Computed mutational analysis of a three-helix minibinder against a MerR family regulatory protein

The surface considered here poses a mixed chemical problem. Part of it is a helix carrying several glutamates, which calls for positive charge. Beside these acids lie leucine, methionine and alanine side chains, which call for greasy, well-fitted partners, and a flexible tail ends the chain close by. A binder helix crossing this surface must therefore satisfy charge and hydrophobic contact within a few turns. The target was the MerR HTH family regulatory protein from Anoxybacillus pushchinoensis, or possibly one domain of it; MerR proteins are transcriptional regulators that bind DNA through a helix-turn-helix. Structures and outcomes alike were computed, not measured, so whether any of these designs really binds is unknown.

Target sequence: MGSGFIGKLLKIGELAALAGVSKRTIDYYTQLGLLEPVRSETNYRYYPEESIEHLQLIHALKKQHLTLEEIRERLQLMKKTACSDE

Starting binder sequence: QKKRKIKRRIIFLLQLYLLLFEQLKKSGGPGSPAYKEQKRQLEKAIERLKKMIKKAKKKKSYISKKEMKKIKKKLKSLKELFKKLIKASKKKKQ

The two are predicted to dock like this:
């Protein structure tokens, strides 16, 4: 089972490099609730590896000129359907 | 739960790559450098997803047989759509 694959956590700088965006962009989306970091006992932020594809979706939707609220709704819908037992 | 994360990620990626494929169809056409780069990146992404699905199957990833069949069907559909796009872009490149 690729548990290391699933459980990999990225520092903000690693996520920025892999997603091709700035740290400021990641902070902005985190403040908006579009990205959900994991906090450690030392209070620094880690991001699940899935944050890479969440950023890809956000940018694809921005290319379609969706508002941030519409992007949030679509992201939540895609997360919800991925959790479905269909 | 850990076992549901791999399934959720695979399903999310399938939805995302279908969206990216539809955007590629609508973008300015196969002659542009942006289209070529987007096509190349999507091809790589689909290959990585195929490998992720194979790994999940081998590892007894807690994805049911029924769910795995659905996932493989969706992946096959996405790959066939991409093949059709490649054929169509070769014709329109003229």
């Amino acid at each position: 089972m690729g548990s290391g694959f699933i459980g990999k956590l990225l520092k903000i700088g690693e996520l920025a490099a892999l997603a091709g965006v700035s740290k400021r962009t990641i902070d902005y989306y985190t403040q908006l609730g579009l990205l959900e970091p994991v906090r450690s006992e030392t209070n620094y932020r880690y991001y699940p590896e899935e944050s890479i594809e969440h950023l890809q979706l956000i940018h694809a939707l921005k290319k379609q000129h969706l508002t941030l609220e519409e992007i949030r709704e679509r992201l939540q819908l895609m997360k919800k359907t991925a959790c479905s037992d269909e | 739960q850990k076992k549901r994360k791999i399934k959720r990620r695979i399903i999310f990626l399938l939805q995302l790559y279908l969206l990216l494929f539809e955007q590629l169809k609508k973008s300015g056409g196969p002659g542009s450098p942006a289209y070529k780069e987007q096509k190349r990146q999507l091809e790589k992404a689909i290959e990585r997803l195929k490998k992720m699905i194979k790994k999940a199957k081998k590892k007894k990833s807690y994805i049911s047989k029924k769910e795995m069949k659905k996932i493989k069907k969706k992946l096959k559909s996405l790959k066939e759509l991409f093949k059709k796009l490649i054929k169509a872009s070769k014709k329109k490149k003229q």

In the starting model, helix 1 of the 94-residue binder made most of the contacts. Binder Arg9 paired with target Glu49 and Glu53, binder Phe12 lay among target Glu53, His54, Leu57, Leu75, Met78 and Lys79, and binder Arg8 and Ile11 met the target tail at Ala82. Binder Leu16 sat against Glu53, Gln56 and Leu57, and binder Gln23 lay further along, at Ala60. This design was the first running best.

The first mutant carried Leu13→Val in helix 1, one turn beyond Arg9. Leu13 had rested against target Glu53. Once the Leu13→Val variant was adopted, the binder was predicted to bind the target much more loosely, and the starting design remained the running best. The model gave no reliable placement for Val13. Valine is smaller than leucine and may have filled the space less well, though one lost contact hardly explains so large a drop.

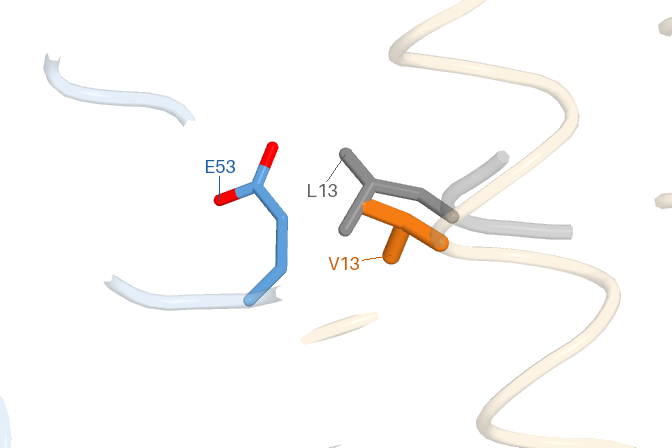
Leu13→Val laid onto the earlier design's pose, near target Glu53, with the old side chain in gray, the new one in orange and the target's residues in blue. The close-ups each come from a single predicted structure, whose polar contacts are dashed; the text goes by what most predictions agree on, which may be fewer bonds.

The next mutant combined Arg9→Tyr and Gln23→Arg. Arg9 had lain along target Glu49, Glu50 and Glu53, with salt bridges to the first and last, while the Gln23 side chain had hydrogen-bonded to the backbone of target Ala60. Here was the call for the pair: predicted binding was down, by a wide margin, and neither mutation was kept. No dependable pose emerged. Tyrosine has no positive charge to offer the glutamates, which probably hurt, but the two mutations could not be separated.

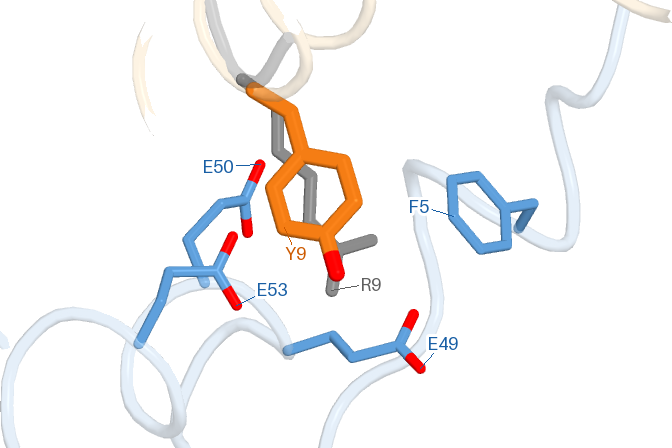
Arg9→Tyr laid onto the earlier design's pose, with target Phe5, Glu49, Glu50 and Glu53.

Lys5→Phe and Phe12→Asn were then made together. Lys5, near the start of helix 1, had touched target Ile6; Phe12 had filled the pocket from Glu53 to Lys79 described above. The predicted outcome of this double mutant was a large loss of binding to the target, so the running best stood. The new side chains could not be placed with confidence. Asparagine is small and polar where a large aromatic ring had met leucine and methionine, a likely part of the problem, although Phe5 may have contributed.

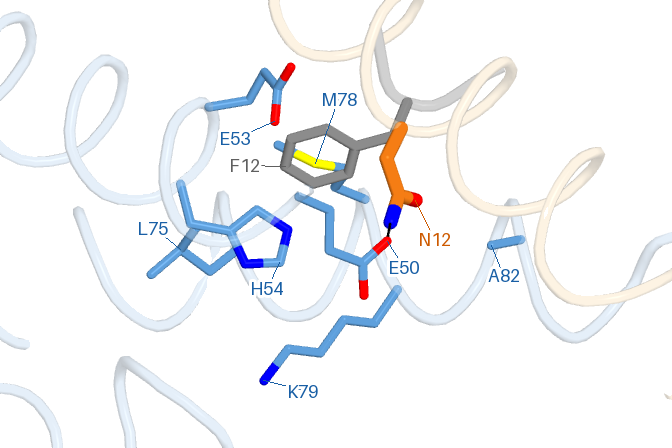
Phe12→Asn, with target Glu53, His54, Leu75, Met78 and Lys79 among the residues drawn.

Leu19→Val lay further along helix 1. Leu19 had made only marginal contact with target Leu57, Ala60, Leu61 and Gln64. Once the Leu19→Val variant was adopted, the binder was predicted to bind the target more tightly, and it became the running best. Val19 now sat firmly against Leu57, and in helix 2 both Gln41 and Arg48 gained hydrogen bonds to target Gln56. The smaller side chain may have allowed a closer fit, but how it led to the helix 2 contacts is not clear.

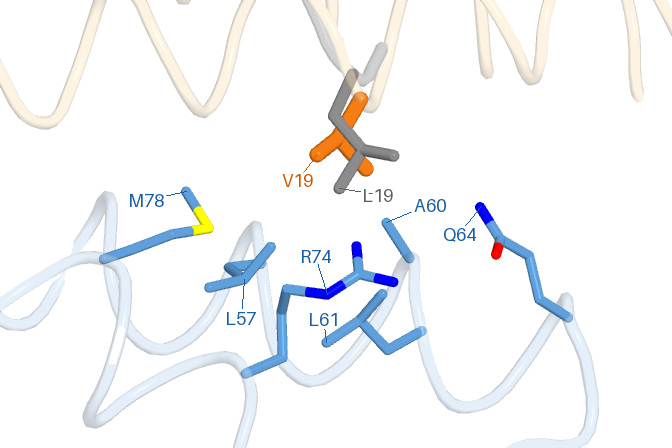
Leu19→Val, with target Leu57, Ala60, Leu61 and Gln64 among the residues drawn.

On this new background, Lys2→Glu was paired with Phe12→Ile. Lys2 had only grazed target Gly4 and Phe5, whereas Phe12 still contacted Glu53, His54, Leu75, Met78 and Lys79. Here was the call for the pair: predicted binding was sharply down, and both mutations were dropped. Glu2 gained a contact with target Ile6, but Ile12 kept only Glu53 and His54. Binder Gln15 also lost its hydrogen bond to the backbone of Met78. The loss of aromatic surface was a plausible cause, with the share due to Glu2 unresolved.

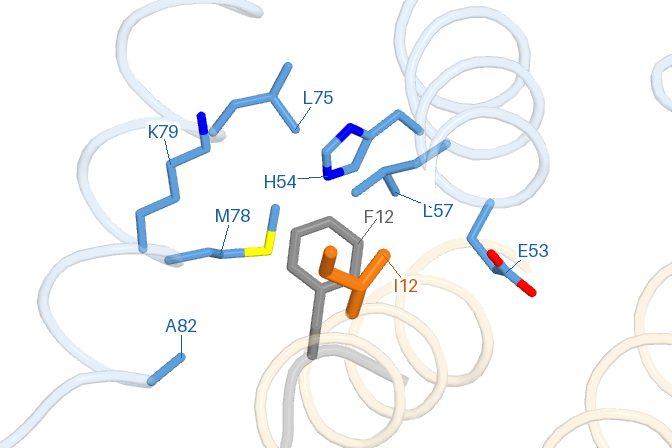
Phe12→Ile from the double mutant, with target Glu53, His54, Leu75, Met78 and Lys79 among the residues drawn.

Lys5→Met was tested alone. Lys5 had rested on target Ile6 and had no other listed partner. The predicted outcome of Lys5→Met was a large loss of binding to the target, and lysine was retained. The model offered no trustworthy pose for Met5. Methionine should be at ease beside isoleucine, so the contacts do not explain this result.

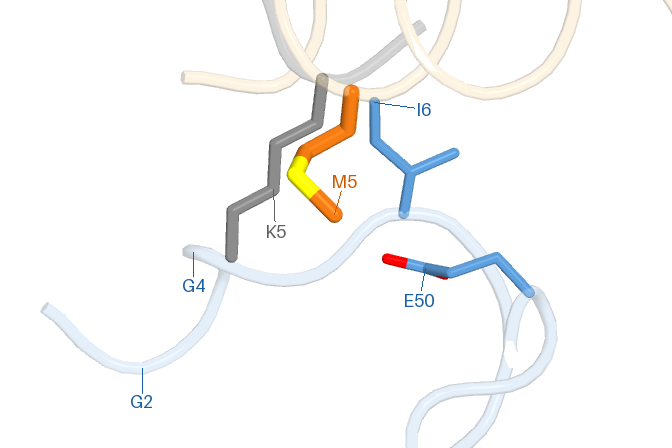
Lys5→Met, with target Gly2, Gly4, Ile6 and Glu50.

Phe12→Ile was next made by itself, with Lys2 left in place. The aromatic ring again began against Glu53, His54, Leu75, Met78 and Lys79. Once the Phe12→Ile variant was adopted, the binder was predicted to bind the target far more loosely, and the running best was unchanged. The binder shifted on the target, Ile12 held only Glu53 and His54, and Gln15 again lost its hydrogen bond to Met78. This mutant showed that Phe12→Ile was enough for a large predicted loss without Glu2, probably because isoleucine is smaller than phenylalanine and lacks its flat ring.

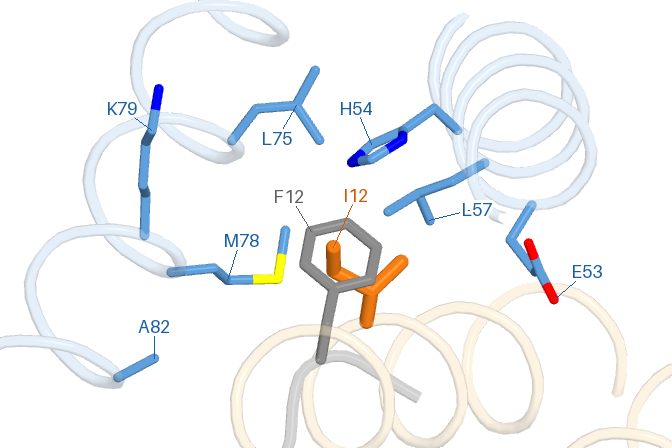
Phe12→Ile as a single mutation, with target Glu53, His54, Leu75, Met78 and Lys79 among the residues drawn.

Arg9→Glu reversed the charge at the centre of the acidic patch. Arg9 had contacted Glu49 and Glu50 and formed salt bridges with Glu49 and Glu53. Here was the call for Arg9→Glu: predicted binding was down heavily, and arginine stayed. No pose could be relied on. A negative side chain facing three target glutamates would be expected to repel them.

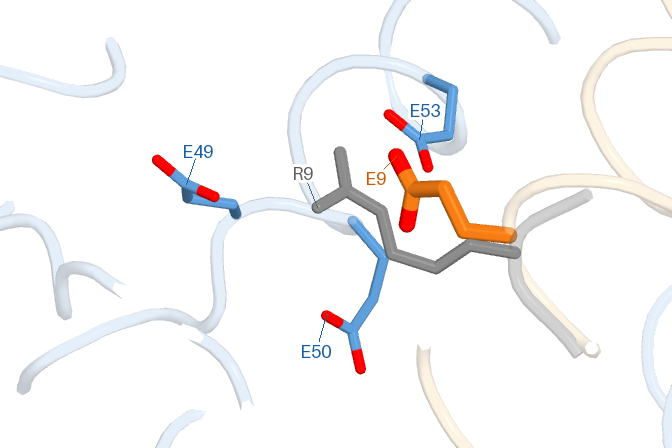
Arg9→Glu laid onto the earlier design's pose, with target Glu49, Glu50 and Glu53.

Arg4→Leu and Gln15→Met were introduced together. Arg4 had no steady target contact. The Gln15 side chain had hydrogen-bonded to the backbone of target Met78 and lain against Met78 and Thr81. The predicted outcome of the pair was a large loss of binding to the target, and neither was carried forward. The placement was again uncertain. Methionine cannot replace glutamine's hydrogen bond, a likely factor, but Leu4 was not tested apart from it.

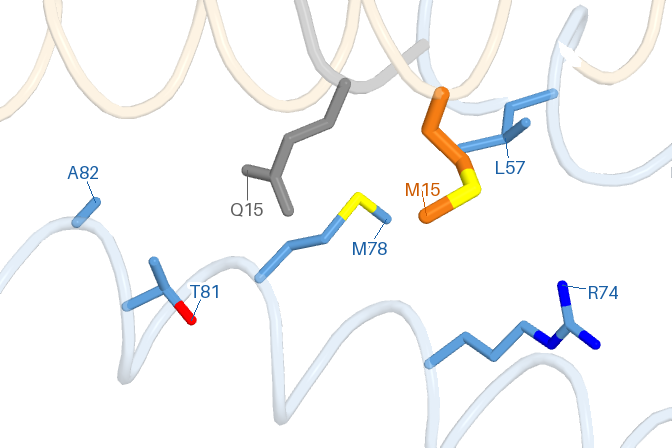
Gln15→Met, with target Met78, Thr81 and Ala82 among the residues drawn.

The following mutant joined Gln1→Asn to Gln23→Leu. Gln1, in the loop before helix 1, had no steady contact. Gln23 had hydrogen-bonded to the backbone of Ala60 and touched Ala60 and Gln64. Once the Gln1→Asn and Gln23→Leu variant was adopted, the binder was predicted to bind the target more tightly, and both mutations entered the running best. Asn1 still touched nothing steadily, while Leu23 lay on Ala60 and Lys63. A nonpolar side chain plausibly suited Ala60, even at the cost of a hydrogen bond, but the two mutations were never separated.

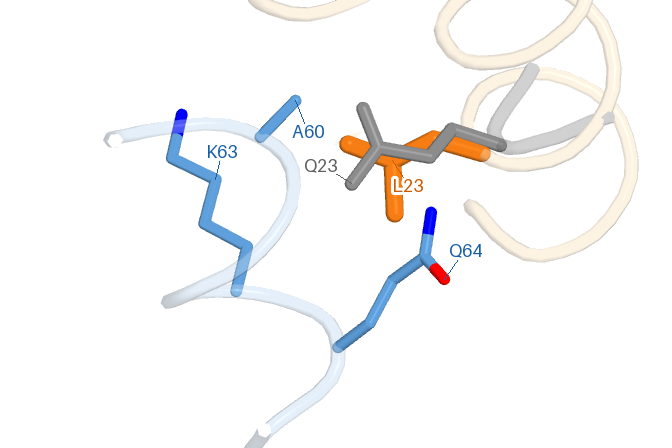
Gln23→Leu, with target Ala60, Lys63 and Gln64.

Arg48→Tyr moved attention to helix 2. Arg48 had lain against target Ile52 and formed a salt bridge with Glu53. Here was the call for Arg48→Tyr: predicted binding was down, clearly though not drastically, and arginine was kept. Tyr48 made only faint contact with Glu49 and Glu53, and the backbone hydrogen bond from binder Gln41 to Gln56 disappeared. Neutral tyrosine cannot form arginine's salt bridge, which probably accounts for some of the loss.

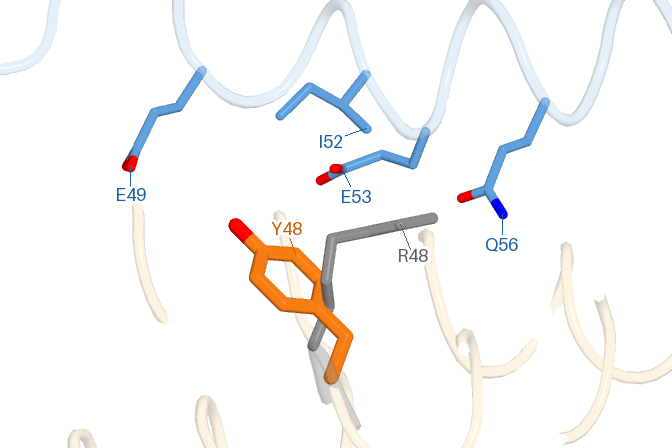
Arg48→Tyr, with target Glu49, Ile52, Glu53 and Gln56.

Arg9→Ser was combined with Gln41→Lys. Arg9 held its salt bridges to Glu49 and Glu53, and Gln41 hydrogen-bonded to Gln56 through both its backbone and its side chain. The predicted outcome of this double mutant was a large loss of binding to the target, so neither mutation was kept. The model could not fix the pose. Serine is short and uncharged and leaves the glutamates without their partner, although Lys41 may have done harm as well.

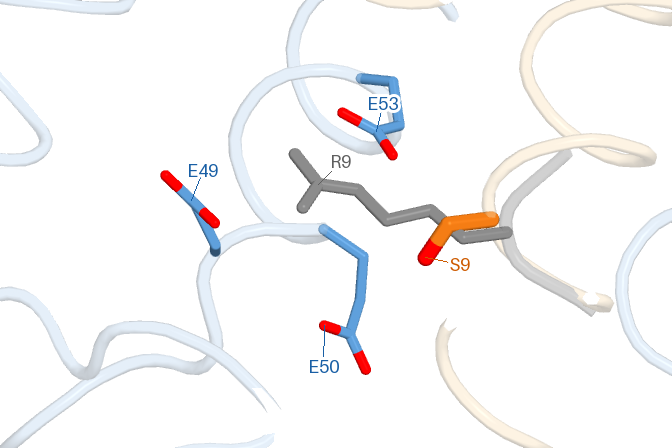
Arg9→Ser from the double mutant, laid onto the earlier design's pose, with target Glu49, Glu50 and Glu53.

Arg4→Pro and Lys5→Arg changed neighboring residues early in helix 1. Arg4 had no steady contact, and in this background Lys5 only brushed Ile6. Once this pair was adopted, the binder was predicted to bind the target more loosely, a plain loss, and the running best held. The binder shifted, and neither new residue found a steady partner. Proline often disturbs helices and may have done so here, but the contacts do not assign the blame.

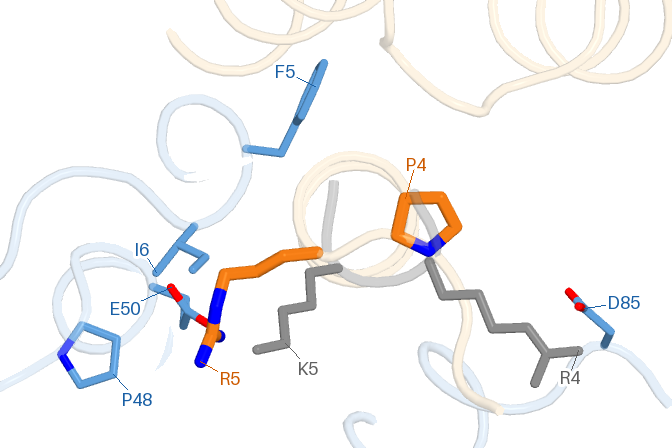
Arg4→Pro and Lys5→Arg, with target Phe5, Ile6, Pro48, Glu50 and Asp85.

Arg9→Lys, which preserved the positive charge, came with Lys55→Arg in helix 2. Arg9 made its usual contacts with the glutamates, while Lys55 only skimmed target Gly7. Here was the call for the pair: predicted binding was far down, and both were rejected. No firm pose resulted. Lysine is less able than arginine to engage several acids at once, which may matter here, but the second mutation leaves this open.

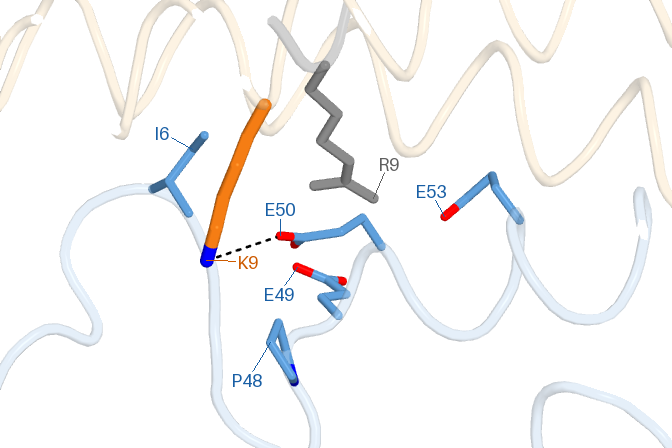
Arg9→Lys, with target Ile6, Pro48, Glu49, Glu50 and Glu53.

Gln15→Ser was made alone. The Gln15 side chain had kept its hydrogen bond to the backbone of Met78 and its contacts with Met78 and Thr81. The predicted outcome of Gln15→Ser was a large loss of binding to the target, and glutamine remained. Ser15 scarcely reached Met78, the binder shifted, Leu16 lost Glu53, and Gln41 lost a hydrogen bond to Gln56. Serine was probably too short to replace glutamine.

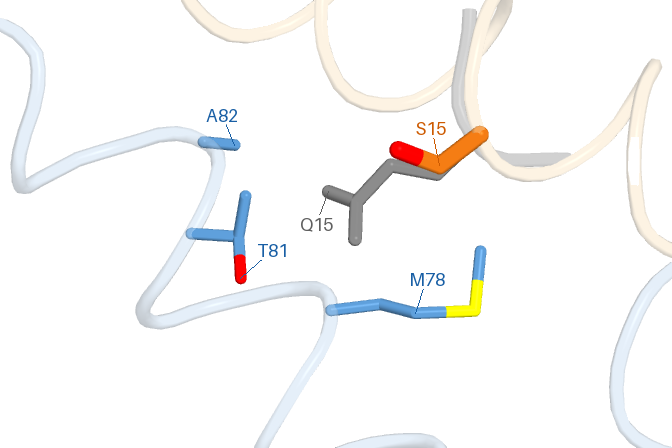
Gln15→Ser, with target Met78, Thr81 and Ala82.

Leu23→Ile revisited a residue already altered in the running best. Leu23 lay on Ala60 and Lys63. Once the Leu23→Ile variant was adopted, the binder was predicted to bind the target about as before, and leucine was kept. Ile23 stayed on Ala60 and exchanged Lys63 for Gln64. The two side chains are alike in size and greasiness, which fits the result.

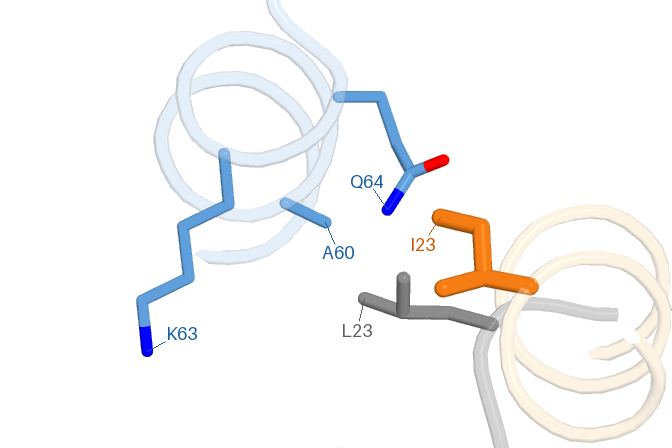
Leu23→Ile, with target Ala60, Lys63 and Gln64.

Arg9→Ser was then tried without any partner mutation. Arg9 again began with its contacts to Glu49 and Glu50 and its salt bridges to Glu49 and Glu53. Here was the call for Arg9→Ser: predicted binding was down by a wide margin, and arginine was retained. The pose was once more unreliable. Loss of the positive charge was the likeliest reason, and this mutant showed that serine at position 9 was damaging even with Gln41 intact.

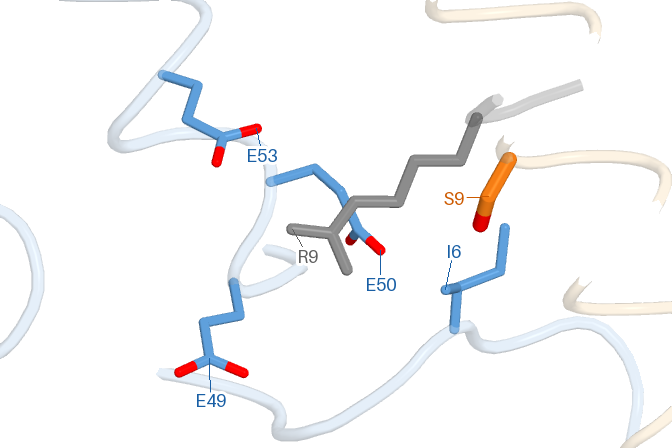
Arg9→Ser as a single mutation, with target Ile6, Glu49, Glu50 and Glu53.

The last mutant paired Lys7→Leu with Val19→Ser. Lys7 had only a weak contact with target Asp85, and Val19 lay on Leu57. The predicted outcome of the pair was a large loss of binding to the target, and neither mutation was adopted. Leu7 had no steady contact. Ser19 still touched Leu57, but the binder shifted and Arg9 exchanged its salt bridges with Glu49 and Glu53 for one with Glu50. Polar serine is a poorer match for leucine than valine is, yet the loss could not be assigned to either mutation.

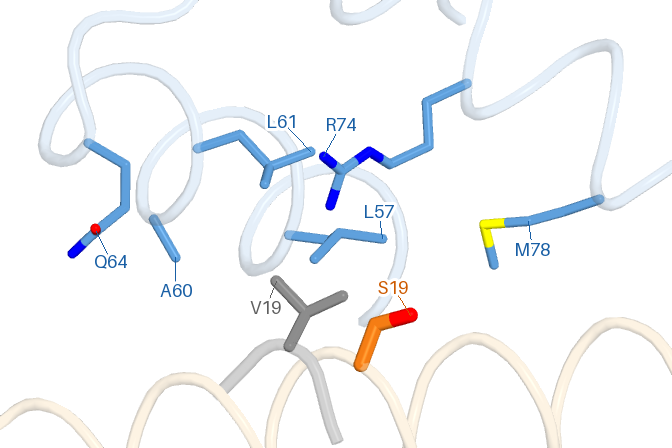
Val19→Ser, with target Leu57, Ala60, Leu61 and Gln64 among the residues drawn.

The overall best was therefore the design carrying Gln1→Asn, Leu19→Val and Gln23→Leu, predicted to bind far better than the starting design, with a confidently modelled interface.

Final binder sequence: NKKRKIKRRIIFLLQLYLVLFELLKKSGGPGSPAYKEQKRQLEKAIERLKKMIKKAKKKKSYISKKEMKKIKKKLKSLKELFKKLIKASKKKKQ

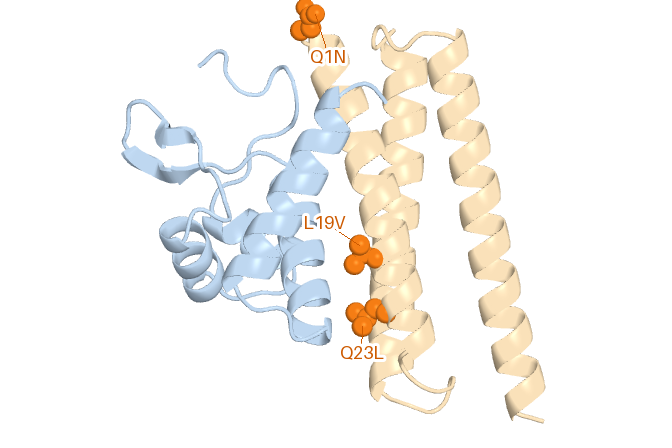
The whole final complex, with the target in pale blue, the binder in pale orange and the side chains that differ from the start as orange spheres.

Taken together, the predictions favor a binder that brings arginine to the acidic patch, an aromatic ring to the pocket beside it, and compact greasy side chains to the leucine and alanine surface beyond. Position 9 should be arginine, facing Glu49, Glu50 and Glu53: serine and glutamate each failed alone, and tyrosine and lysine failed in pairs, so the case against lysine is less certain. Position 12 should be phenylalanine, since isoleucine alone was costly. Position 15 favors glutamine, which reaches the Met78 backbone; serine was too little, and methionine fared badly alongside a second mutation. Position 13 favors leucine over valine, whereas position 19, against Leu57, favored valine over leucine. Position 23 accepted leucine or isoleucine against Ala60. In helix 2, Arg48 was worth keeping for Ile52 and Glu53. Lys5 is best left alone, although its contacts do not say why. Arg8, Ile11 and Leu16 also touch the target in the final model but were never varied, so their importance is only inferred. The main things to avoid are negative or uncharged side chains opposite the glutamates, and loss of the ring at position 12.